Designing a nanobody against a Fic family toxin

The target is the Fic family toxin component of a toxin-antitoxin system from Eubacteriales.

Target sequence, possibly a single domain of the protein: MLDSALANPFQSFGDEELYPSIQAKAAQLCFGIVKNHPMVDGNKRLGTHVMLVFLALNGYELSYTQKELSGTILDLASGKIGAEDMLQWIISHQK

Starting nanobody, numbered sequentially along the chain, as is the target: QVQLQESGGGLVQPGGSLRLSCAASGTTFSKNFMGWYRQAPGKERELVASINSRGSTNYAESVEGRFTISRDNVKNTLYLQMNSLKPEDTAMYYCRDLYTGSWGQGTQVTVSS

A model of the two together, with the target as the first chain:
């Protein structure tokens, strides 16, 4: 199941060209990990960590409070928001 | 692959208004996550506004209440309505496809008396 979560970010984009931004990939990675195992303790933390490390390795830092991040991840896990909302959150919190 | 072309920049006095346009090509503009960035001399590019495929918007604190991002899916065009312009808004403005990371060429906005 983790393998399919990691594969989905590379196949989730438009019909013609599949060159997603680093931020789009990060959002899809977080979404895939969080949604594939929503009831497993720690998957929210794993998805968050993978996203932040991926962004950092590619030179992107975010500015946020832990409350903002936790709230957004809970909304993602519950299905209130999706991968695109996560992308918008990333872009809006990029330093 | 998305191709982006901005227009509508210019010289305007403080308190004035401008409307920027960004023509985007591609078969899925309505699904693209789009944004406006700006870069003042000597500074890094910063996000000004974004709009997702469902129309949900986000704005930088410095422009909230004065700028409005919108799009026309039929014309495949992104807009930025800029009201109550200040000298601090002087910058090169760029549109960006936030899914692919593609940038437009930029259009200059200068707010000066």
């Amino acid at each position: 199941m983790l393998d399919s979560a990691l594969a989905n970010p590379f196949q989730s984009f438009g019909d013609e060209e599949l060159y997603p931004s680093i931020q789009a990939k990060a959002a899809q990675l977080c979404f895939g990990i969080v949604k594939n195992h929503p009831m497993v303790d720690g998957n929210k933390r794993l998805g968050t960590h993978v996203m932040l490390v991926f962004l950092a390795l590619n030179g992107y830092e975010l500015s946020y409070t832990q409350k903002e991040l936790s709230g957004t991840i809970l909304d993602l896990a519950s299905g209130k928001i999706g991968a695109e909302d996560m992308l918008q959150w990333i872009i809006s919190h990029q330093k | 692959q998305v191709q982006l072309q901005e227009s509508g920049g210019g010289l305007v006095q403080p308190g004035g208004s401008l409307r920027l346009s960004c023509a985007a090509s591609g078969t899925t503009f309505s699904k693209n996550f789009m944004g406006w960035y700006r870069q003042a001399p000597g500074k890094e590019r910063e996000l000004v506004a974004s709009i997702n495929s469902r129309g949900s918007t986000n704005y930088a604190e410095s422009v909230e209440g004065r700028f409005t991002i919108s799009r026309d899916n039929v014309k495949n065009t992104l807009y930025l309505q800029m009201n109550s312009l200040k000298p601090e808004d002087t910058a090169m403005y760029y549109c960006r496809d936030l899914y692919t990371g593609s940038w437009g060429q930029g259009t200059q906005v200068t707010v000066s008396s």

All structures and binding outcomes here are computed predictions, with no affinity measurements behind them.

Problem 1. How does the swap Y99K, in the nanobody's CDR3, compare with the starting design?

Solution. Predicted affinity is about unchanged. Tyr99 rests against target Ala24 and hydrogen-bonds through its backbone to Ser21, whereas Lys99 lies against target Leu18 in a shifted pose. Binder Leu47 moves from target Ile91 to Ser92, and binder Asn52 and Ser53 each give up a contact with Glu84. In exchange, binder Tyr37 bonds to the backbone of target Ser92, and Arg54 forms a salt bridge with Glu84. Gains and losses seem to cancel, and the starting design remains the running best.

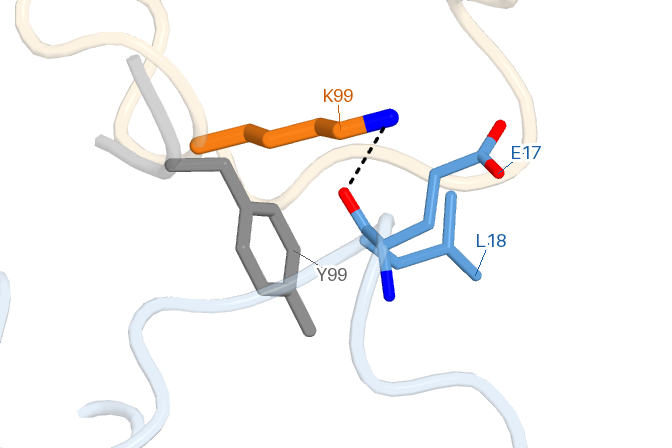
Y99K near target Glu17 and Leu18, with the old binder laid onto the new pose, the old side chain in gray, the new one in orange and target residues in blue. The close-ups each come from a single predicted structure, whose polar contacts are dashed; the description keeps to bonds found in a majority of the models.

Problem 2. What happens with N52Y+R54A+T100I, which alters both CDR2 and CDR3?

Solution. Predicted affinity falls sharply, and no reliable pose emerges. In the running best, binder Asn52 sits against target Glu84 and Gln88 and hydrogen-bonds to the latter, Arg54 pairs with target Asp85, and Thr100 only grazes the target. A bulky ring at 52 and a lost charge at 54 are both plausible causes, but the trial cannot separate the three swaps. None is kept.

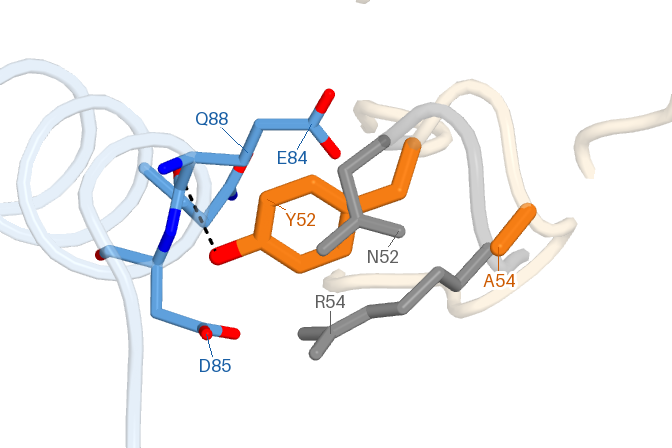
N52Y and R54A with target Glu84, Asp85 and Gln88.

Problem 3. What does Y99E do in CDR3?

Solution. This swap is predicted to be severely damaging and is dropped. The complex cannot be modelled with confidence, so nothing replaces the contacts of binder Tyr99 with target Ser21 and Ala24. Since lysine is tolerated here, losing the ring is unlikely to be the whole reason. A negative charge may be unwelcome on a target surface that already carries several acidic residues.

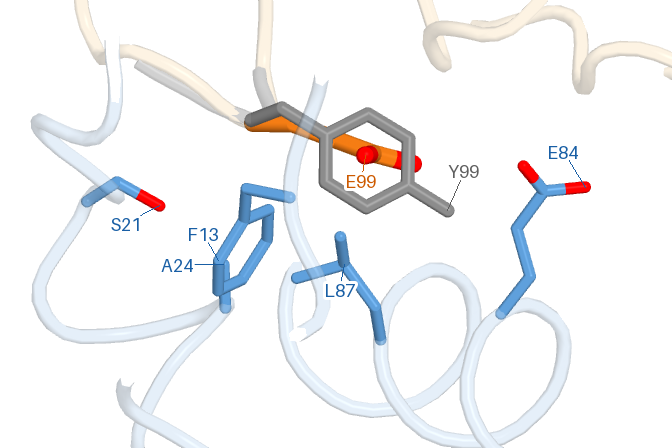
Y99E laid onto the earlier design's pose, with target Phe13, Ser21, Ala24, Glu84 and Leu87.

Problem 4. How does the nanobody fare with N52H+S53D in CDR2 together with L98V in CDR3?

Solution. It comes out far behind in the prediction, with no dependable pose, and is discarded. All three original residues touch the target: Asn52 bonds to Gln88, Ser53 bonds to Glu84 through side chain and backbone, and Leu98 lies against Ile91 while its backbone bonds to Ser21. Aspartate could repel Glu84, histidine could crowd Gln88, and valine could fall short of Ile91. Their separate effects are unknown.

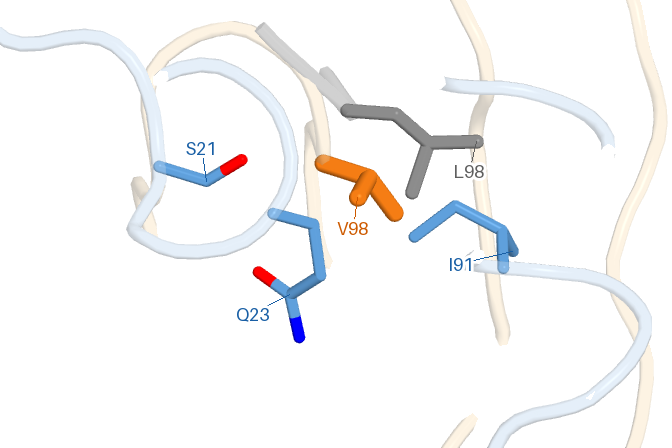
L98V with target Ser21, Gln23 and Ile91.

Problem 5. What is the effect of S50R, at the start of CDR2?

Solution. The modelled interface deteriorates badly, and the swap is rejected. Binder Ser50 hydrogen-bonds to Gln88 on a target helix, but the arginine variant has no trustworthy placement. Serine can make that bond only at close range, so the space is probably too tight for a long, charged side chain.

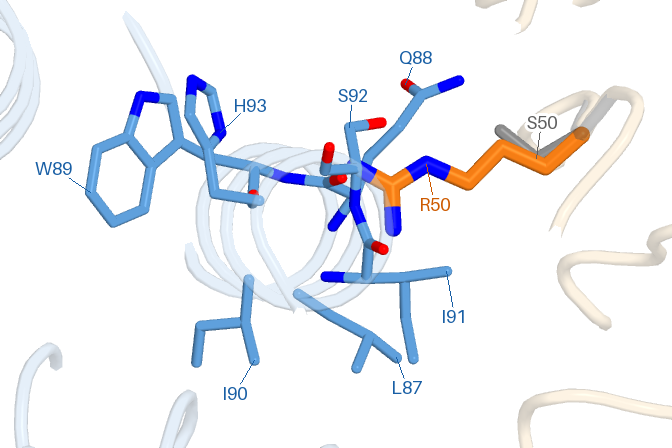
S50R laid onto the earlier design's pose, with target residues Leu87 through His93.

Problem 6. And what of S50N at the same position?

Solution. Predicted affinity rises. Binder Asn50 keeps the hydrogen bond to target Gln88 and adds one to Ser92, a helical turn further along. Nearby, binder Arg54 now pairs with target Glu84 as well as Asp85. A compact amide that both donates and accepts hydrogen bonds appears to extend the reach of serine without the bulk of arginine. The S50N design becomes the running best.

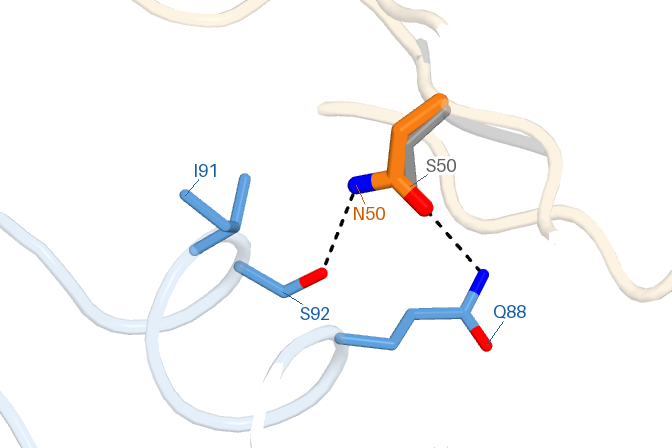
S50N with target Gln88, Ile91 and Ser92.

Problem 7. With Asn50 in place, what follows from N52T in CDR2?

Solution. A steep fall in predicted affinity follows, leaving no credible pose. Binder Asn52 nestles against target Glu84 and Gln88 and hydrogen-bonds to Gln88. Threonine is also polar, but it is shorter and branches next to the backbone, so it may be unable to reproduce that geometry. This swap is harmful on its own in the model, which suggests that the particular shape of asparagine matters. Asn52 stays.

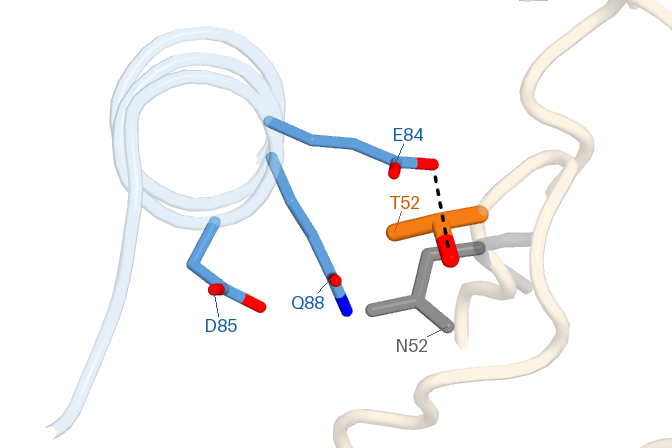
N52T with target Glu84, Asp85 and Gln88.

Problem 8. How does the neighboring CDR2 swap I51F turn out?

Solution. It is predicted to be highly damaging and is not adopted. Binder Ile51 has no consistent contact with the target, and the variant cannot be placed reliably, so contacts do not explain the result. This residue usually points into a nanobody's core, where a larger ring might displace the adjacent Asn50 and Asn52.

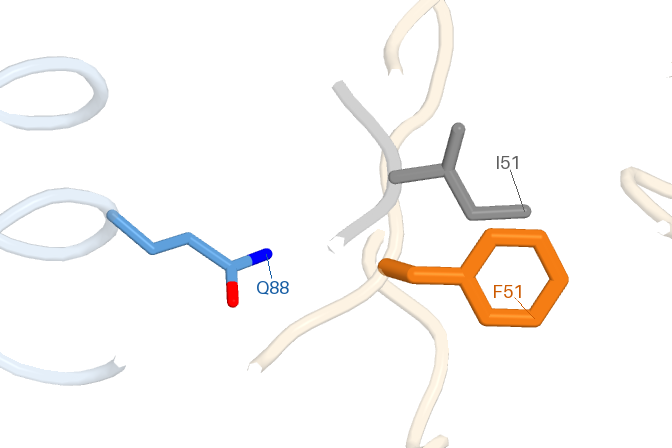
I51F with target Gln88.

Problem 9. What does F33T+R54G+Y99K, one swap in each CDR, do to the running best?

Solution. The variant comes out far behind in the prediction and yields no convincing complex. It removes binder Phe33 from target Glu84, Leu87 and Gln88, the Arg54 salt bridges from Glu84 and Asp85, and the Tyr99 ring from Pro20 and Ala24. Y99K alone is tolerated in the starting design, which casts suspicion on the other two swaps or the combination, without singling one out. The running best stands.

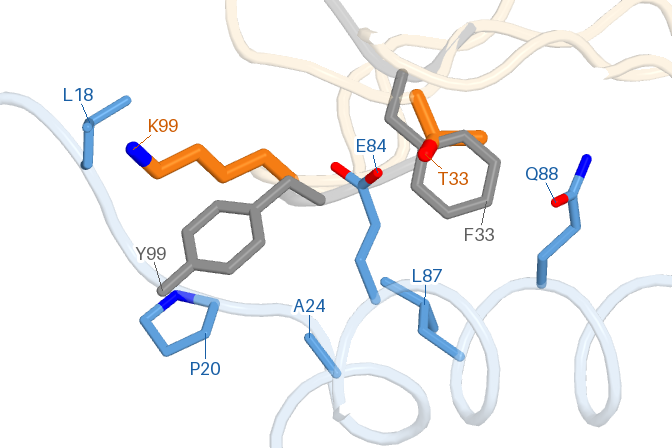
Y99K and F33T laid onto the earlier design's pose, with target Leu18, Pro20, Ala24, Glu84, Leu87 and Gln88.

Problem 10. What comes of N58D, at the far end of CDR2?

Solution. The swap is predicted to be tolerated, with no clear gain. Binder Asp58 retains the hydrogen bond that Asn58 makes to target Ser92, although it no longer leans on Gln88. The two side chains have nearly the same shape, and either can accept a bond from a serine hydroxyl, which probably explains the even result. The running best keeps Asn58.

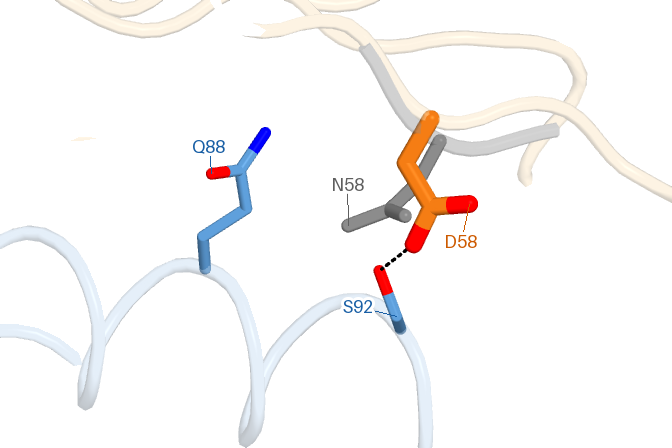
N58D with target Gln88 and Ser92.

Problem 11. How does T100N in CDR3 compare?

Solution. Predicted affinity falls, so Thr100 is retained. Binder Thr100 only brushes target Leu18, Tyr19 and Ser21, and Asn100 is just as loosely associated with Glu17, Tyr19, Pro20 and Ser21. Such faint contacts do not account for the decline. The branched shape of threonine may suit this loop better, but that is conjecture.

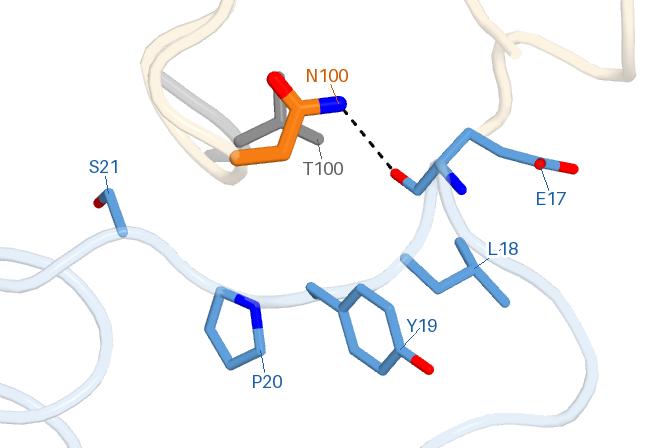
T100N with target residues Glu17 through Ser21.

Problem 12. What does R54G in CDR2 do by itself?

Solution. The modelled interface deteriorates, and the swap is set aside. Binder Arg54 forms salt bridges with target Glu84 and Asp85, while Gly54 scarcely reaches Glu84. The likely cost is the loss of a positive charge facing this acidic pair, perhaps along with a floppier loop. The decline is milder than in trial 9, so R54G alone does not account for that result.

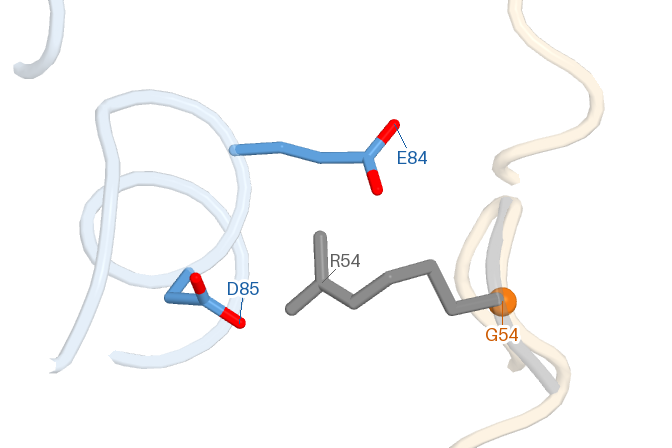
R54G with target Glu84 and Asp85.

Problem 13. What is the outcome of F33L in CDR1?

Solution. This swap is predicted to be advantageous. Binder Leu33 still sits against target Leu87 and Gln88, but gives up the contact that Phe33 has with Glu84. No new contact explains the gain. Leucine may fit the helix surface more comfortably, preserving nonpolar packing while leaving the charged Glu84 to polar partners. F33L joins S50N in the running best.

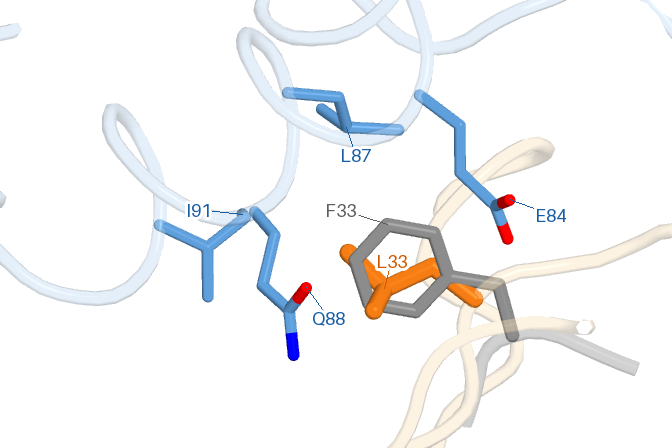
F33L with target Glu84, Leu87, Gln88 and Ile91.

Problem 14. How does Y99E behave in a nanobody that now carries Leu33 and Asn50?

Solution. It comes out behind in the prediction, though less drastically than in trial 3. Binder Glu99 keeps the backbone-to-backbone hydrogen bond with target Ser21, but loses the other backbone bond to that residue and the packing of tyrosine against Pro20 and Ala24. A carboxylate is probably a poor partner for these nonpolar side chains. The earlier gains may help the pose survive, but Tyr99 stays.

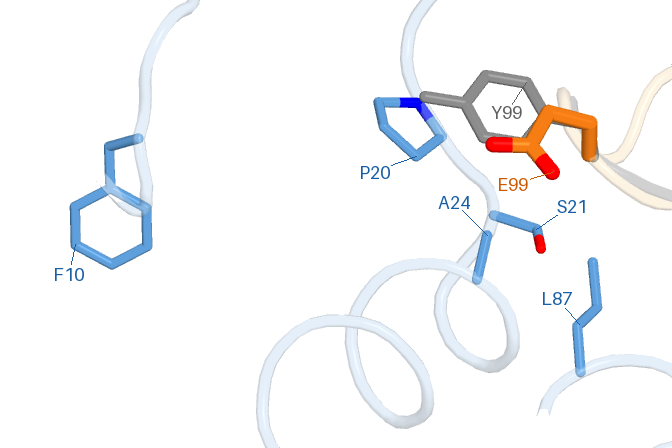
Y99E with target Phe10, Pro20, Ser21, Ala24 and Leu87.

Problem 15. What happens with N32H in CDR1 combined with T100I+S102H in CDR3?

Solution. The modelled interface improves, and all three swaps enter the running best. Binder His32, like Asn32, only skims target Glu84. Thr100 rests on target Leu18 in the preceding design, whereas Ile100 lightly touches Tyr19, Pro20 and Ser21. Neither serine nor histidine at binder position 102 makes a lasting target contact. The contacts offer no explanation for the gain, and no single swap can be credited.

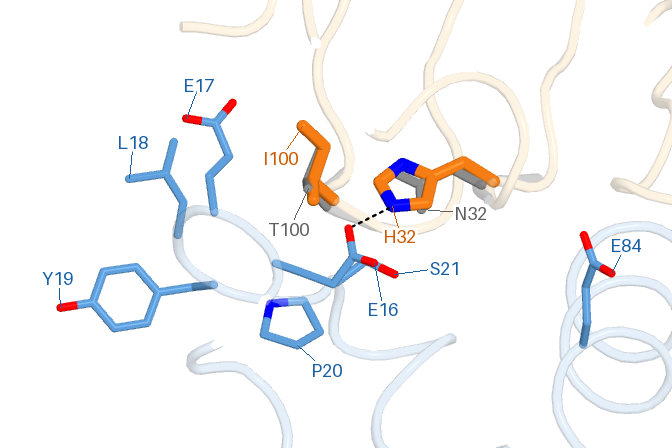
T100I and N32H with target residues Glu16 through Ser21, and Glu84.

Problem 16. What difference does S56A make in CDR2?

Solution. Predicted affinity holds about level. Binder Ser56 hydrogen-bonds to target Gln88 through its backbone, and Ala56 does the same. The serine hydroxyl therefore seems dispensable, but removing it brings no clear benefit, and the running best keeps Ser56.

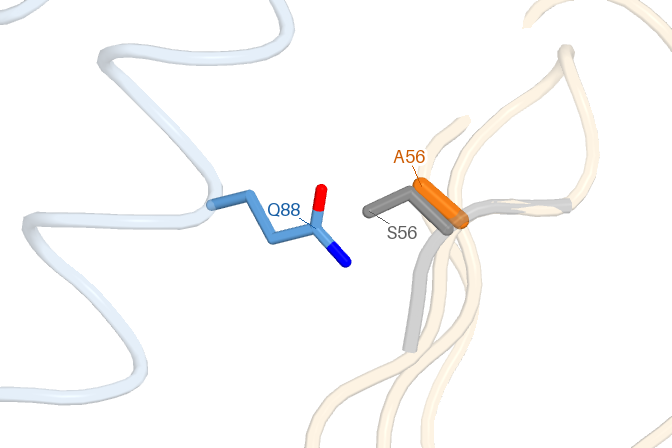
S56A with target Gln88.

The best design overall is the one from trial 15, carrying N32H+F33L+S50N+T100I+S102H. It comes out far ahead of the start in the prediction, and its interface is modelled with confidence.

Final sequence: QVQLQESGGGLVQPGGSLRLSCAASGTTFSKHLMGWYRQAPGKERELVANINSRGSTNYAESVEGRFTISRDNVKNTLYLQMNSLKPEDTAMYYCRDLYIGHWGQGTQVTVSS

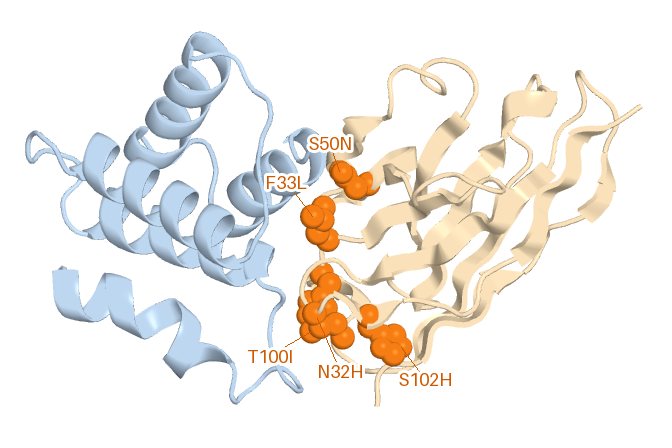
The whole final complex, with the target in pale blue, the binder in pale orange and the side chains that differ from the start as orange spheres.

Against this target, the predictions favor a binder that lays compact polar side chains along the helix from Glu84 to Ser92. Target Gln88 is the hub, bonding to binder Asn50, Asn52 and the backbone of residue 56. Asparagine is the preferred residue at both 50 and 52, while 56 accepts serine or alanine. Target Ser92 bonds to Asn50 and to either asparagine or aspartate at binder position 58. At the acidic end of the helix, binder Ser53 bonds to Glu84, and the positive charge of Arg54 pairs with Asp85.

The predictions also favor moderate nonpolar packing, with binder Leu33 against target Leu87 and Gln88, and binder Leu47 and Leu98 against Ile91. CDR3 holds target Ser21 through the backbones of Leu98 and Tyr99, with the tyrosine ring against Pro20 and Ala24. His32, Ile100 and His102 are supported only as a group. The changes to avoid, according to the predictions, are arginine at binder position 50, phenylalanine at 51, threonine at 52, glycine at 54, glutamate at 99 and asparagine at 100.